# A nanobody against a Bacteroidota DsbA family protein

The target is a DsbA family protein from Bacteroidota, possibly a single domain of it: MATLTPAVSSQDHTLGPKDAAIEIVEYGDFQCPFCREAYYIIKQWLDEYENRFRFVFRHFPLTEAHEYALDAALSAEAAGRQNRFWDMHDAIYDDQPALNDGLLVRLAKTLDLDLHKFSEDVEDKSLLIRVNDDFESGVRSGVNGTPTFFVNGKRYNGDYKDIPSMFPR

The starting binder is a nanobody (VHH) of 114 residues: QVQLQESGGGLVQAGGSLRLSCAASGSNISRAIAGWYRQAPGKQREFVAISYGDRTADAGSVKGRFTISRDNAKNTVYLQMNSLEPEDTAVYYCNVRKGARAYWGQGTQVTVSA

The two are predicted to dock like this:
Amino acid sequence: MATLTPAVSSQDHTLGPKDAAIEIVEYGDFQCPFCREAYYIIKQWLDEYENRFRFVFRHFPLTEAHEYALDAALSAEAAGRQNRFWDMHDAIYDDQPALNDGLLVRLAKTLDLDLHKFSEDVEDKSLLIRVNDDFESGVRSGVNGTPTFFVNGKRYNGDYKDIPSMFPR
Amino acid sequence: QVQLQESGGGLVQAGGSLRLSCAASGSNISRAIAGWYRQAPGKQREFVAISYGDRTADAGSVKGRFTISRDNAKNTVYLQMNSLEPEDTAVYYCNVRKGARAYWGQGTQVTVSA
Repeated sequence: MATLTPAVSSQDHTLGPKDAAIEIVEYGDFQCPFCREAYYIIKQWLDEYENRFRFVFRHFPLTEAHEYALDAALSAEAAGRQNRFWDMHDAIYDDQPALNDGLLVRLAKTLDLDLHKFSEDVEDKSLLIRVNDDFESGVRSGVNGTPTFFVNGKRYNGDYKDIPSMFPR
Repeated sequence: QVQLQESGGGLVQAGGSLRLSCAASGSNISRAIAGWYRQAPGKQREFVAISYGDRTADAGSVKGRFTISRDNAKNTVYLQMNSLEPEDTAVYYCNVRKGARAYWGQGTQVTVSA
């Protein structure tokens, strides 16, 4: 059964109200072109449908296909320790075609992160474990590619652009 | 398709050491994420260690006593287990992640006697 495992918790990176009627979870890869396309569409939803859904991002780096996907995930988590997860998430997708290790450091500078802390946190074993936990949860939940979406804990198999038809009102 | 075969488990006295091996066949795993997990009776399977390239990480519960490594020429992943405690008794599973898929071995029993 393709049920989201584990359910969303306080450990997840979220946007929107935690009591929203609709909870959208994305398993995504920062070097996936289809995830970049989804990112722009979801940004439009966050602007247009503010407060109508909760958005959650979980890591699913496809390391064999995407040379920098893991480093990008770790960089987003390191930025998250400075309360800039979503800013780094967005910045990586905005510049995805130029993604490499140099870009990730430049984005950290642009976001005015503490670069010493950022460099240490990217190497922190606990963040590697966190990214691995997301990937393992994706596999357990039936994810077989990116992006994959879950709506209220169930895998969404249709065109994700149609998810807003489920929003209340 | 990847097949994984663990070996090296067994019975050992507390304070002793074991080295687990996970031999992969069917595909090269040198660029894959590899890991070790364990499951004690009546408990959920828990993370032990992972390796990707030159990066490794291990669970806090193993207190730095276990080291994951690999020999890419032999297509094999290892877990060096030192200072074993009775609480380490479990079936140990090798895991390899290739693409969007995860592959598991059948497991090898490690029993640590007081």

The site combines a helical surface of the target, including Leu70, Asp71 and much of the stretch from Val122 to Val139, with loops around Glu64 and Asn144. Residues are numbered sequentially along each chain, not by an antibody scheme. All structures and binding effects here come from computation rather than measurement. Each round mutates the baseline, the best design up to that point.

## CDR2 and its neighbors

What does Y52L/T56E do in CDR2?

Predicted binding is much weaker. In the baseline, the binder's Tyr52 rests against target Thr63 and Leu70, while its Thr56 only grazes target Lys125 and Leu128. Leucine gives up the broad aromatic ring and glutamate adds a charge, but the variant cannot be placed reliably on the target, so neither effect can be traced.

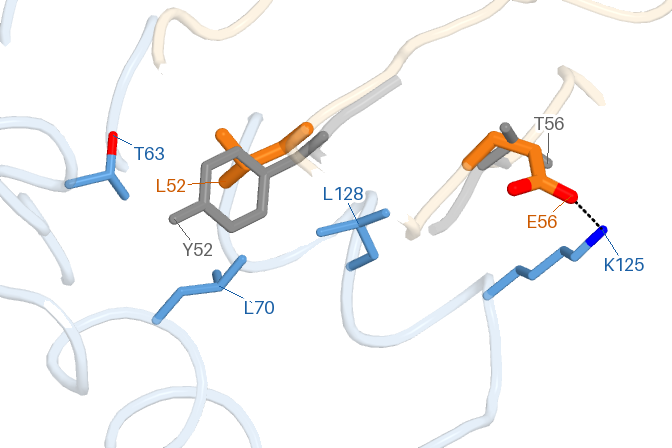
Y52L/T56E near target Thr63, Leu70, Lys125 and Leu128, with old side chains in gray, new ones in orange and target residues in blue. The close-ups each come from a single predicted structure, whose polar contacts are dashed; the description keeps to bonds found in a majority of the models.

How does the nanobody fare with D58N/N95H, in CDR2 and CDR3?

It is expected to be a far weaker binder. Both original residues are peripheral: Asp58 brushes target Lys125 and Ile129, and Asn95 brushes target Glu136. Removing a negative charge near a lysine could cost some attraction, but these faint contacts do not explain so large a drop, and the variant's pose is uncertain.

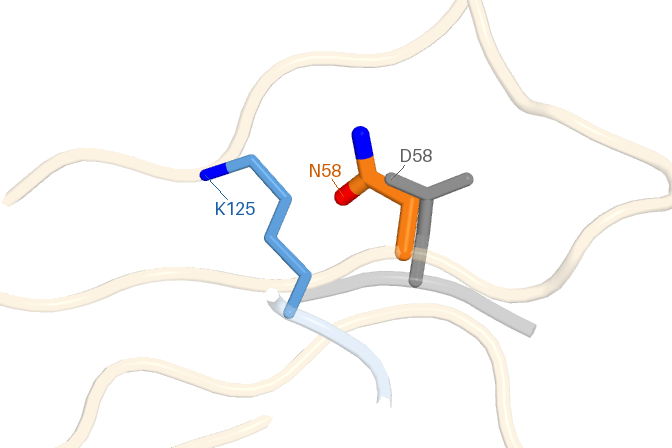
D58N beside target Lys125.

What happens with Y52I/R55W, both in CDR2?

Predicted binding becomes far weaker, and no dependable complex emerges. The binder's Arg55 normally forms a salt bridge with target Asp71 and a hydrogen bond to the backbone of target Val122. Tryptophan cannot supply that charge, and isoleucine removes the ring lying against target Thr63 and Leu70. Either loss could matter.

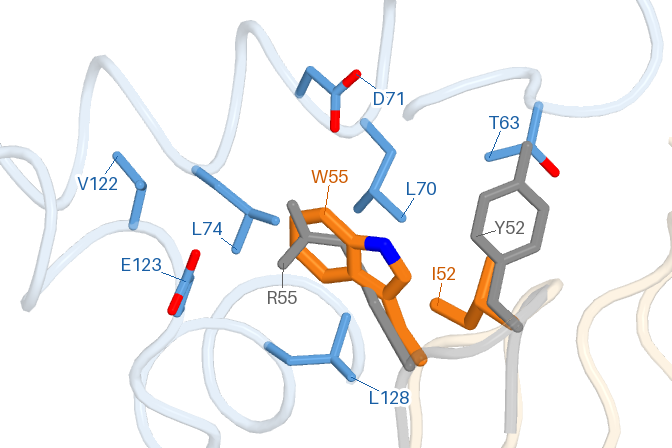
R55W and Y52I among target Thr63, Leu70, Asp71 and Val122.

What comes of pairing A32Y in CDR1 with I50G in CDR2?

The result is expected to be a much weaker binder, with no settled pose. The binder's Ala32 has no lasting contact with the target, whereas its Ile50 lies against target Leu128 and Asn132. Glycine removes that nonpolar side chain and may loosen the backbone, while tyrosine adds bulk. Their effects cannot be separated.

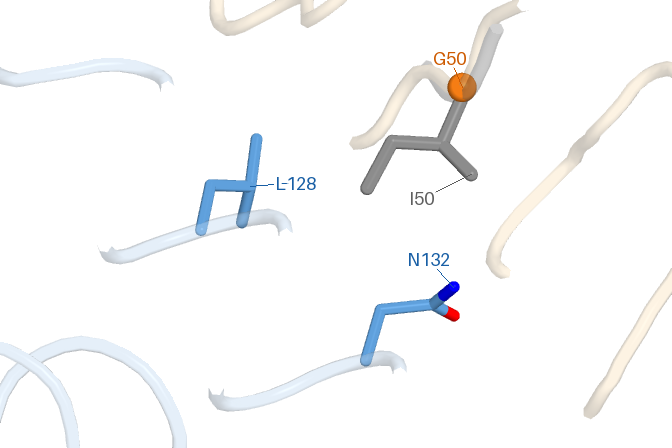
I50G near target Leu128 and Asn132, with the variant laid onto the earlier design's pose.

What about A32H alone?

Predicted binding is essentially unchanged. Histidine reaches target Glu64, which alanine does not, but the binder's Lys98 loses its salt bridge to that same glutamate and its Ala102 loses contact with target Val139. The gain and losses plausibly cancel, and the starting design remains the baseline.

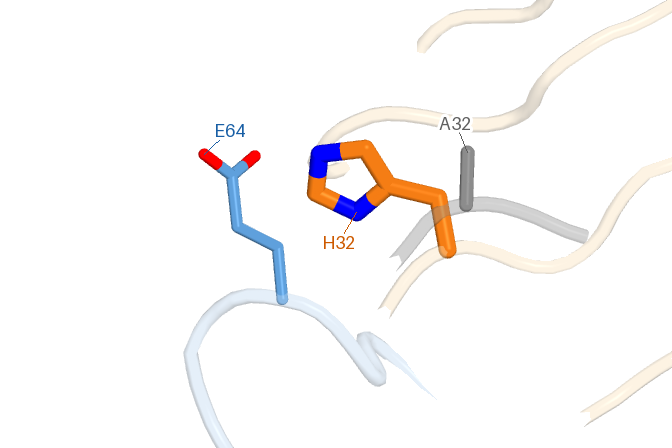
A32H beside target Glu64.

How does R55Y play out in CDR2?

This variant is expected to be a far weaker binder, and its position on the target is unresolved. Tyrosine can donate a hydrogen bond, but it has no positive charge for target Asp71 and lacks arginine's flexible reach toward the target's Val122 backbone. As the only mutation, it shows that the prediction depends on position 55, probably through those polar contacts.

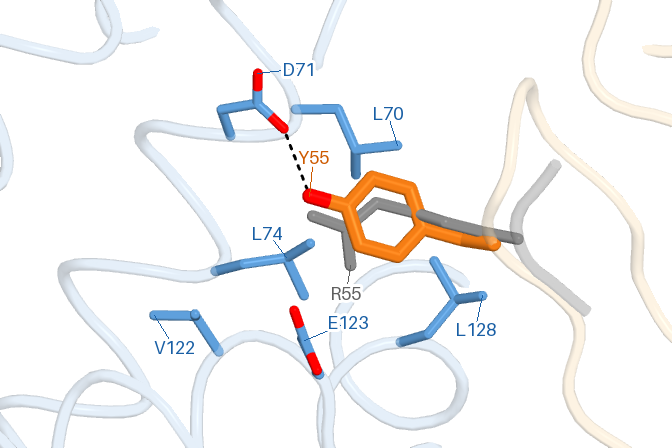
R55Y among target Asp71, Leu74, Val122 and Glu123.

Where does R31L/R55S, spanning CDR1 and CDR2, leave the design?

Its predicted binding is much weaker, without a trustworthy pose. The binder's Arg31 only skims target Thr63 and Glu64, though leucine does remove a positive charge near that acid. Serine at 55 is short and neutral, unable to bridge to target Asp71. This agrees with R55Y, but the contribution of R31L is unknown.

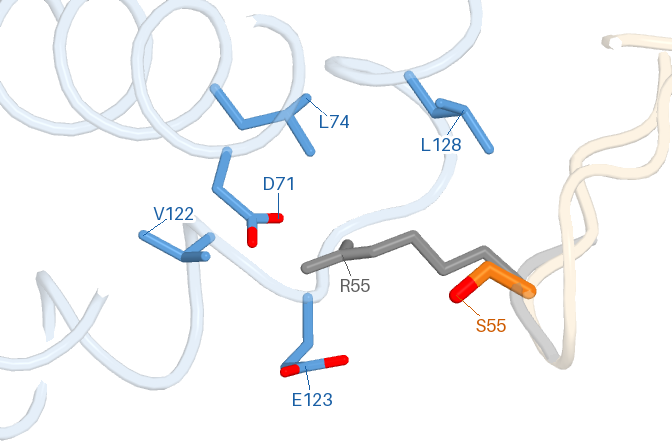
R55S near target Asp71, Val122 and Glu123, with the variant laid onto the earlier design's pose.

## CDR2 and CDR3

What is the effect of T56V in CDR2 together with A100I in CDR3?

Predicted binding is far weaker. Valine keeps threonine's shape but drops its hydroxyl, at a position with only glancing target contact. The binder's Ala100 sits against target Phe60 and Asn144, where a branched isoleucine may not fit. With no credible model of the complex, crowding remains a guess.

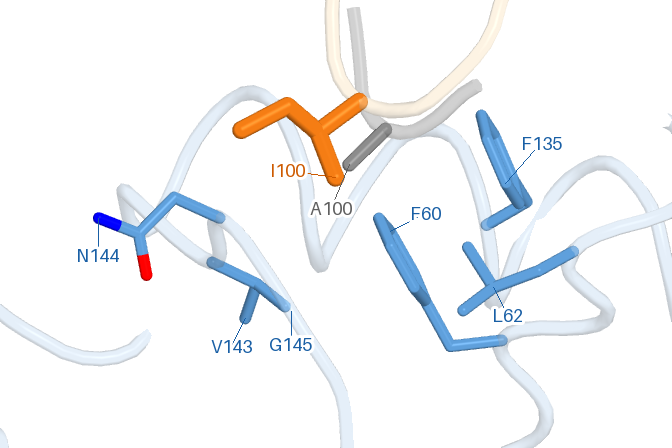
A100I near target Phe60, Leu62, Val143 and Asn144.

How do Y52H in CDR2 and G99S in CDR3 work together?

They are expected to make a weaker binder. Histidine keeps a ring against target Thr63 and Leu70, but serine makes only faint contact with target Glu64, losing glycine's backbone hydrogen bond to it. The binder's Arg55 and Arg97 gain contacts with target Leu74 and Glu136, respectively. The smaller, more polar ring or the lost bond might outweigh those gains.

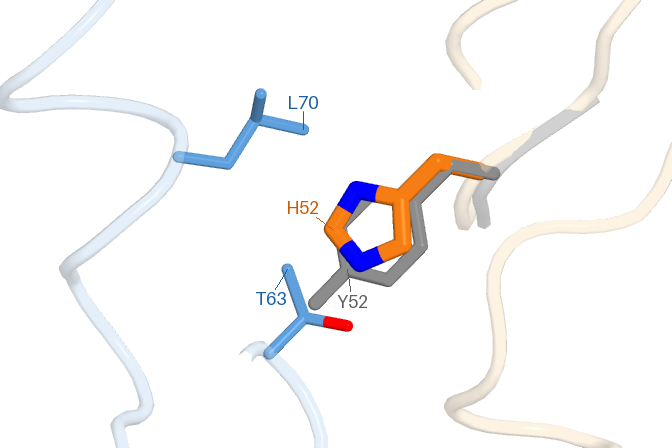
Y52H against target Thr63 and Leu70.

What does T56S/D58Y bring to CDR2?

Much weaker predicted binding, and no clear pose. Serine trims a methyl group near target Lys125 and Leu128, while tyrosine puts a large neutral ring in place of the acid near target Lys125 and Ile129. As in D58N/N95H, a negative charge disappears, but the light original contacts leave the size of the effect unexplained.

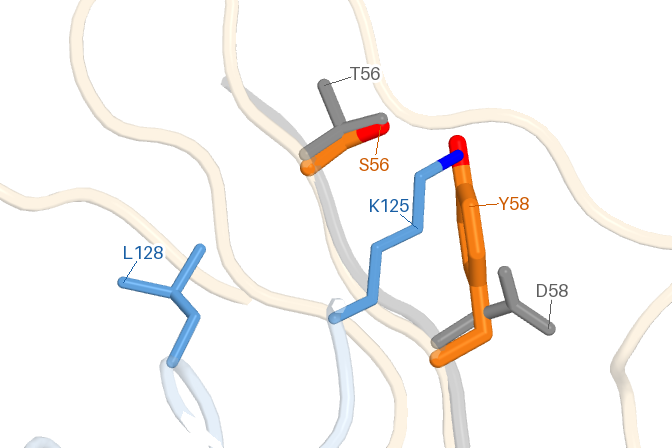
T56S/D58Y near target Lys125 and Leu128.

What if CDR3 carries R97E?

The nanobody is expected to be a much weaker binder, with no well-defined place on the target. Its Arg97 hydrogen-bonds to target Asn132 and lies against Phe135, close to Glu136. Glutamate shortens the side chain and reverses its charge, so repulsion from that target acid is a likely cause.

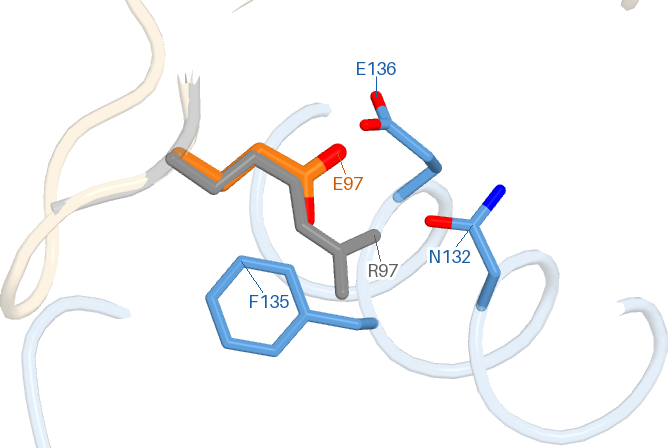
R97E near target Asn132, Phe135 and Glu136, with the variant laid onto the earlier design's pose.

How does CDR2 respond to T56S/A57D?

Predicted binding is far weaker, and the modelled pose is unreliable. The binder's Ala57 nestles against target Lys125 and Ile129. Despite the nearby lysine, aspartate may be too large and polar for a spot beside isoleucine. T56S looks milder, but it is never tested alone and cannot be cleared.

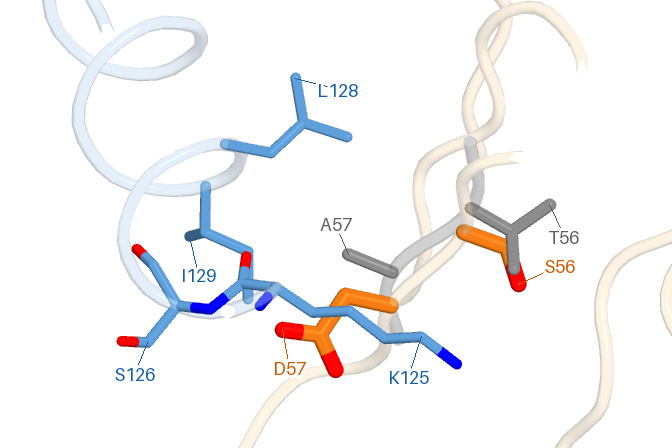
A57D and T56S near target Lys125, Ser126, Leu128 and Ile129.

## Around target Glu64 and Lys125

What follows from A32S in CDR1 combined with G99E in CDR3?

Predicted binding is stronger, and both mutations enter the baseline. Unlike alanine, the binder's Ser32 hydrogen-bonds to target Glu64 through both backbone and side chain. Its Glu99 loses glycine's backbone bond and only skims that residue. The binder's Arg31 also gains a hydrogen bond to the Glu64 backbone, and its Arg55 meets target Leu74.

A small hydroxyl suits a carboxylate, so CDR1 plausibly takes over the hold on Glu64. Neither mutation is isolated, however, so the credit belongs to the pair.

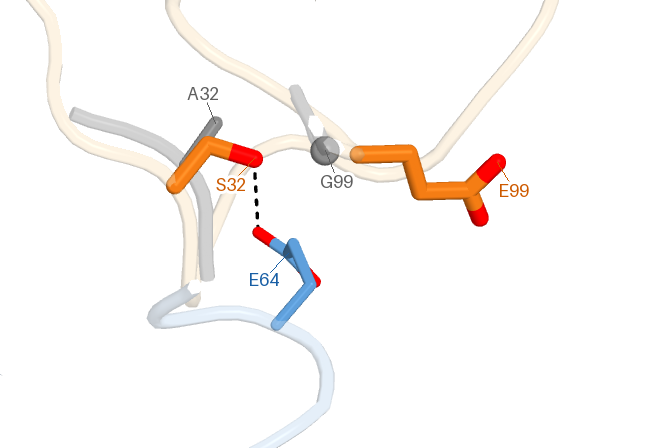
G99E and A32S around target Glu64.

What does A57Q/D58K do in CDR2 of this baseline?

It is expected to yield a far weaker binder, one that cannot be positioned with any certainty. Glutamine needs more room than alanine against target Lys125 and Ile129, and lysine at 58 brings a like charge toward Lys125. Crowding and repulsion are both possible.

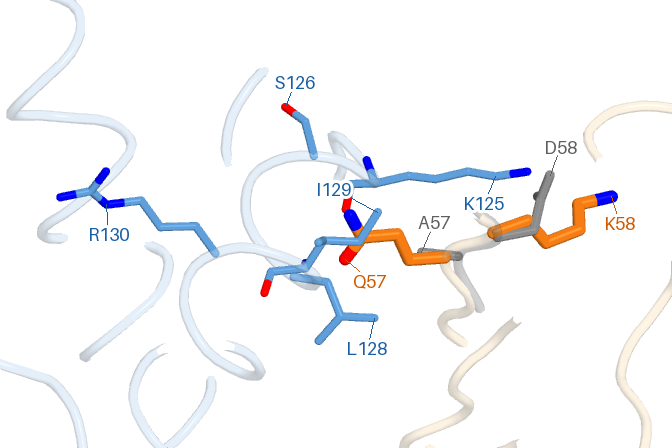
A57Q/D58K near target Lys125, Ile129 and Arg130, with the variant laid onto the earlier design's pose.

## Around target Phe135

What happens when CDR3 takes R97K/K98H?

Predicted binding is much stronger, and the pair is carried forward. The binder's Lys97 keeps arginine's contact with target Phe135 and, in place of the hydrogen bond to Asn132, lies against Glu136 and forms a salt bridge with it. Histidine at 98 gives up lysine's salt bridge to target Glu64 and only brushes it. In CDR1, Arg31 gains a backbone hydrogen bond to target Thr63, while Ser32 loses its backbone bond to Glu64.

Together with R97E, this suggests that position 97 needs a positive charge facing Glu136, although K98H may share in the gain.

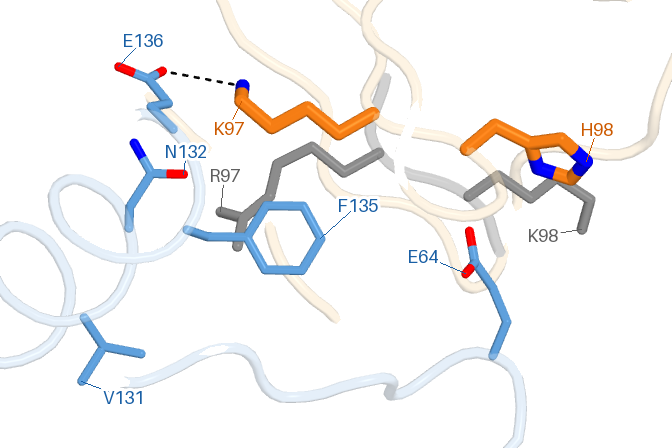
R97K/K98H near target Glu64, Asn132, Phe135 and Glu136.

How does I33W in CDR1 fare alongside D58E in CDR2?

The variant is expected to be a weaker binder. In the baseline, the binder's Ile33 touches target Phe135; tryptophan instead meets target Leu70, Leu128, Val131 and Asn132. The binder's Asp58 by now forms a salt bridge with target Lys125, which glutamate preserves, but its Arg31 loses the backbone bond to target Thr63. The bulky ring may shift CDR1, though D58E could also contribute. Touching more of the target does not ensure a better fit.

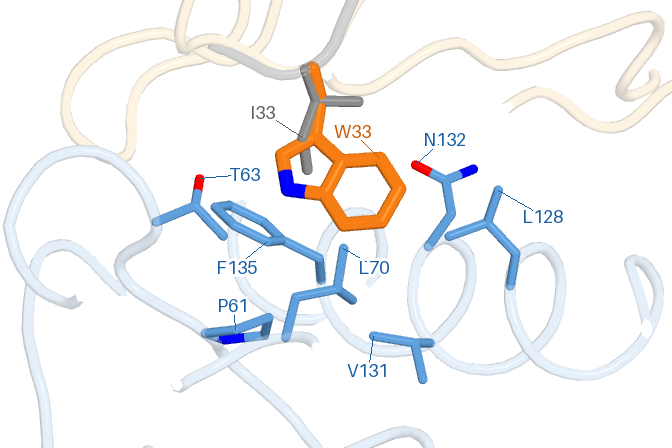
I33W among target Leu70, Leu128, Val131, Asn132 and Phe135.

And I33M by itself?

Predicted binding is stronger, so Met33 joins the baseline. Methionine lies against target Phe135, just as isoleucine does, and the contacts alone do not explain the gain. Its flexible, unbranched chain and polarizable sulfur may settle more comfortably against the aromatic ring.

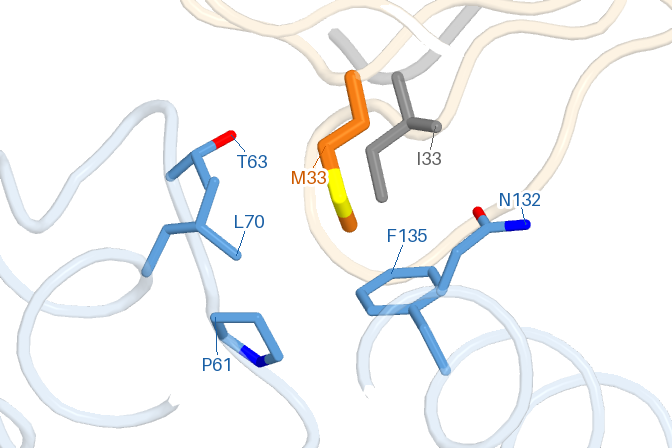
I33M near target Pro61, Asn132 and Phe135.

## Around target Thr63 and Asp71

What is the result of R31K in CDR1 with R55P in CDR2?

The nanobody is expected to be a much weaker binder. Its Lys31 keeps the backbone bond to target Thr63 and the contact with Glu64, but loses arginine's hydrogen bond to the Glu64 backbone. In the baseline, its Arg55 forms salt bridges with target Asp71 and Glu123, touches Leu74 and bonds to the Val122 backbone. Proline gives all this up for a contact with target Leu128. Given R55Y, that loss probably matters, though R31K may add to it.

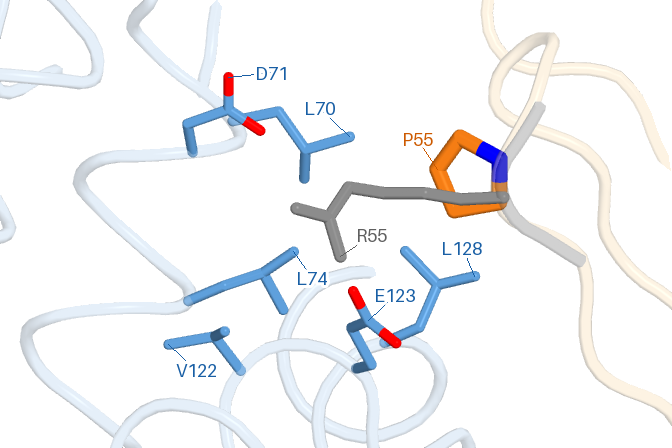
R55P among target Asp71, Leu74, Val122, Glu123 and Leu128.

## What the target wants from a binder

The best design carries A32S/I33M/R97K/K98H/G99E. Its predicted binding is much stronger than that of the starting nanobody, and its interface is modelled with confidence.

Its sequence is: QVQLQESGGGLVQAGGSLRLSCAASGSNISRSMAGWYRQAPGKQREFVAISYGDRTADAGSVKGRFTISRDNAKNTVYLQMNSLEPEDTAVYYCNVKHEARAYWGQGTQVTVSA

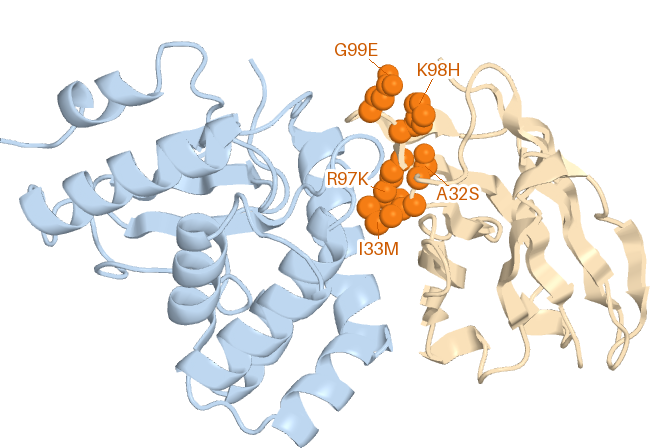
The whole final complex, with the target in pale blue, the binder in pale orange and the side chains that differ from the start as orange spheres.

The predictions favor long, positive side chains facing the target's acids: arginine at binder position 55 for Asp71, Glu123 and the Val122 backbone, and lysine at 97 for Glu136, Asn132 and Phe135. An acid at 58 complements target Lys125. The target's Thr63 and Glu64 loop is served by hydrogen bonds from binder Arg31 and Ser32, with His98 alongside. Glu99 accompanies them but has no evident role at the interface.

Between these polar anchors, the models favor methionine at 33 against target Phe135, isoleucine at 50 against Leu128, and tyrosine at 52 against Thr63 and Leu70. Small alanines at 57 and 100 suit the surfaces at target Ile129 and Phe60. The binder's Tyr37 bonds to target Asn132 and Glu136, its Phe47 meets Ile129 and its Ala102 meets Val139, though none of these is varied.

The predictions argue most directly against replacing Arg55 or putting an acid at 97. With less certainty, because the evidence comes from paired mutations, they also discourage losing the ring at 52, the side chain at 50 or the negative charge at 58, enlarging 57 or 100, and placing tryptophan at 33.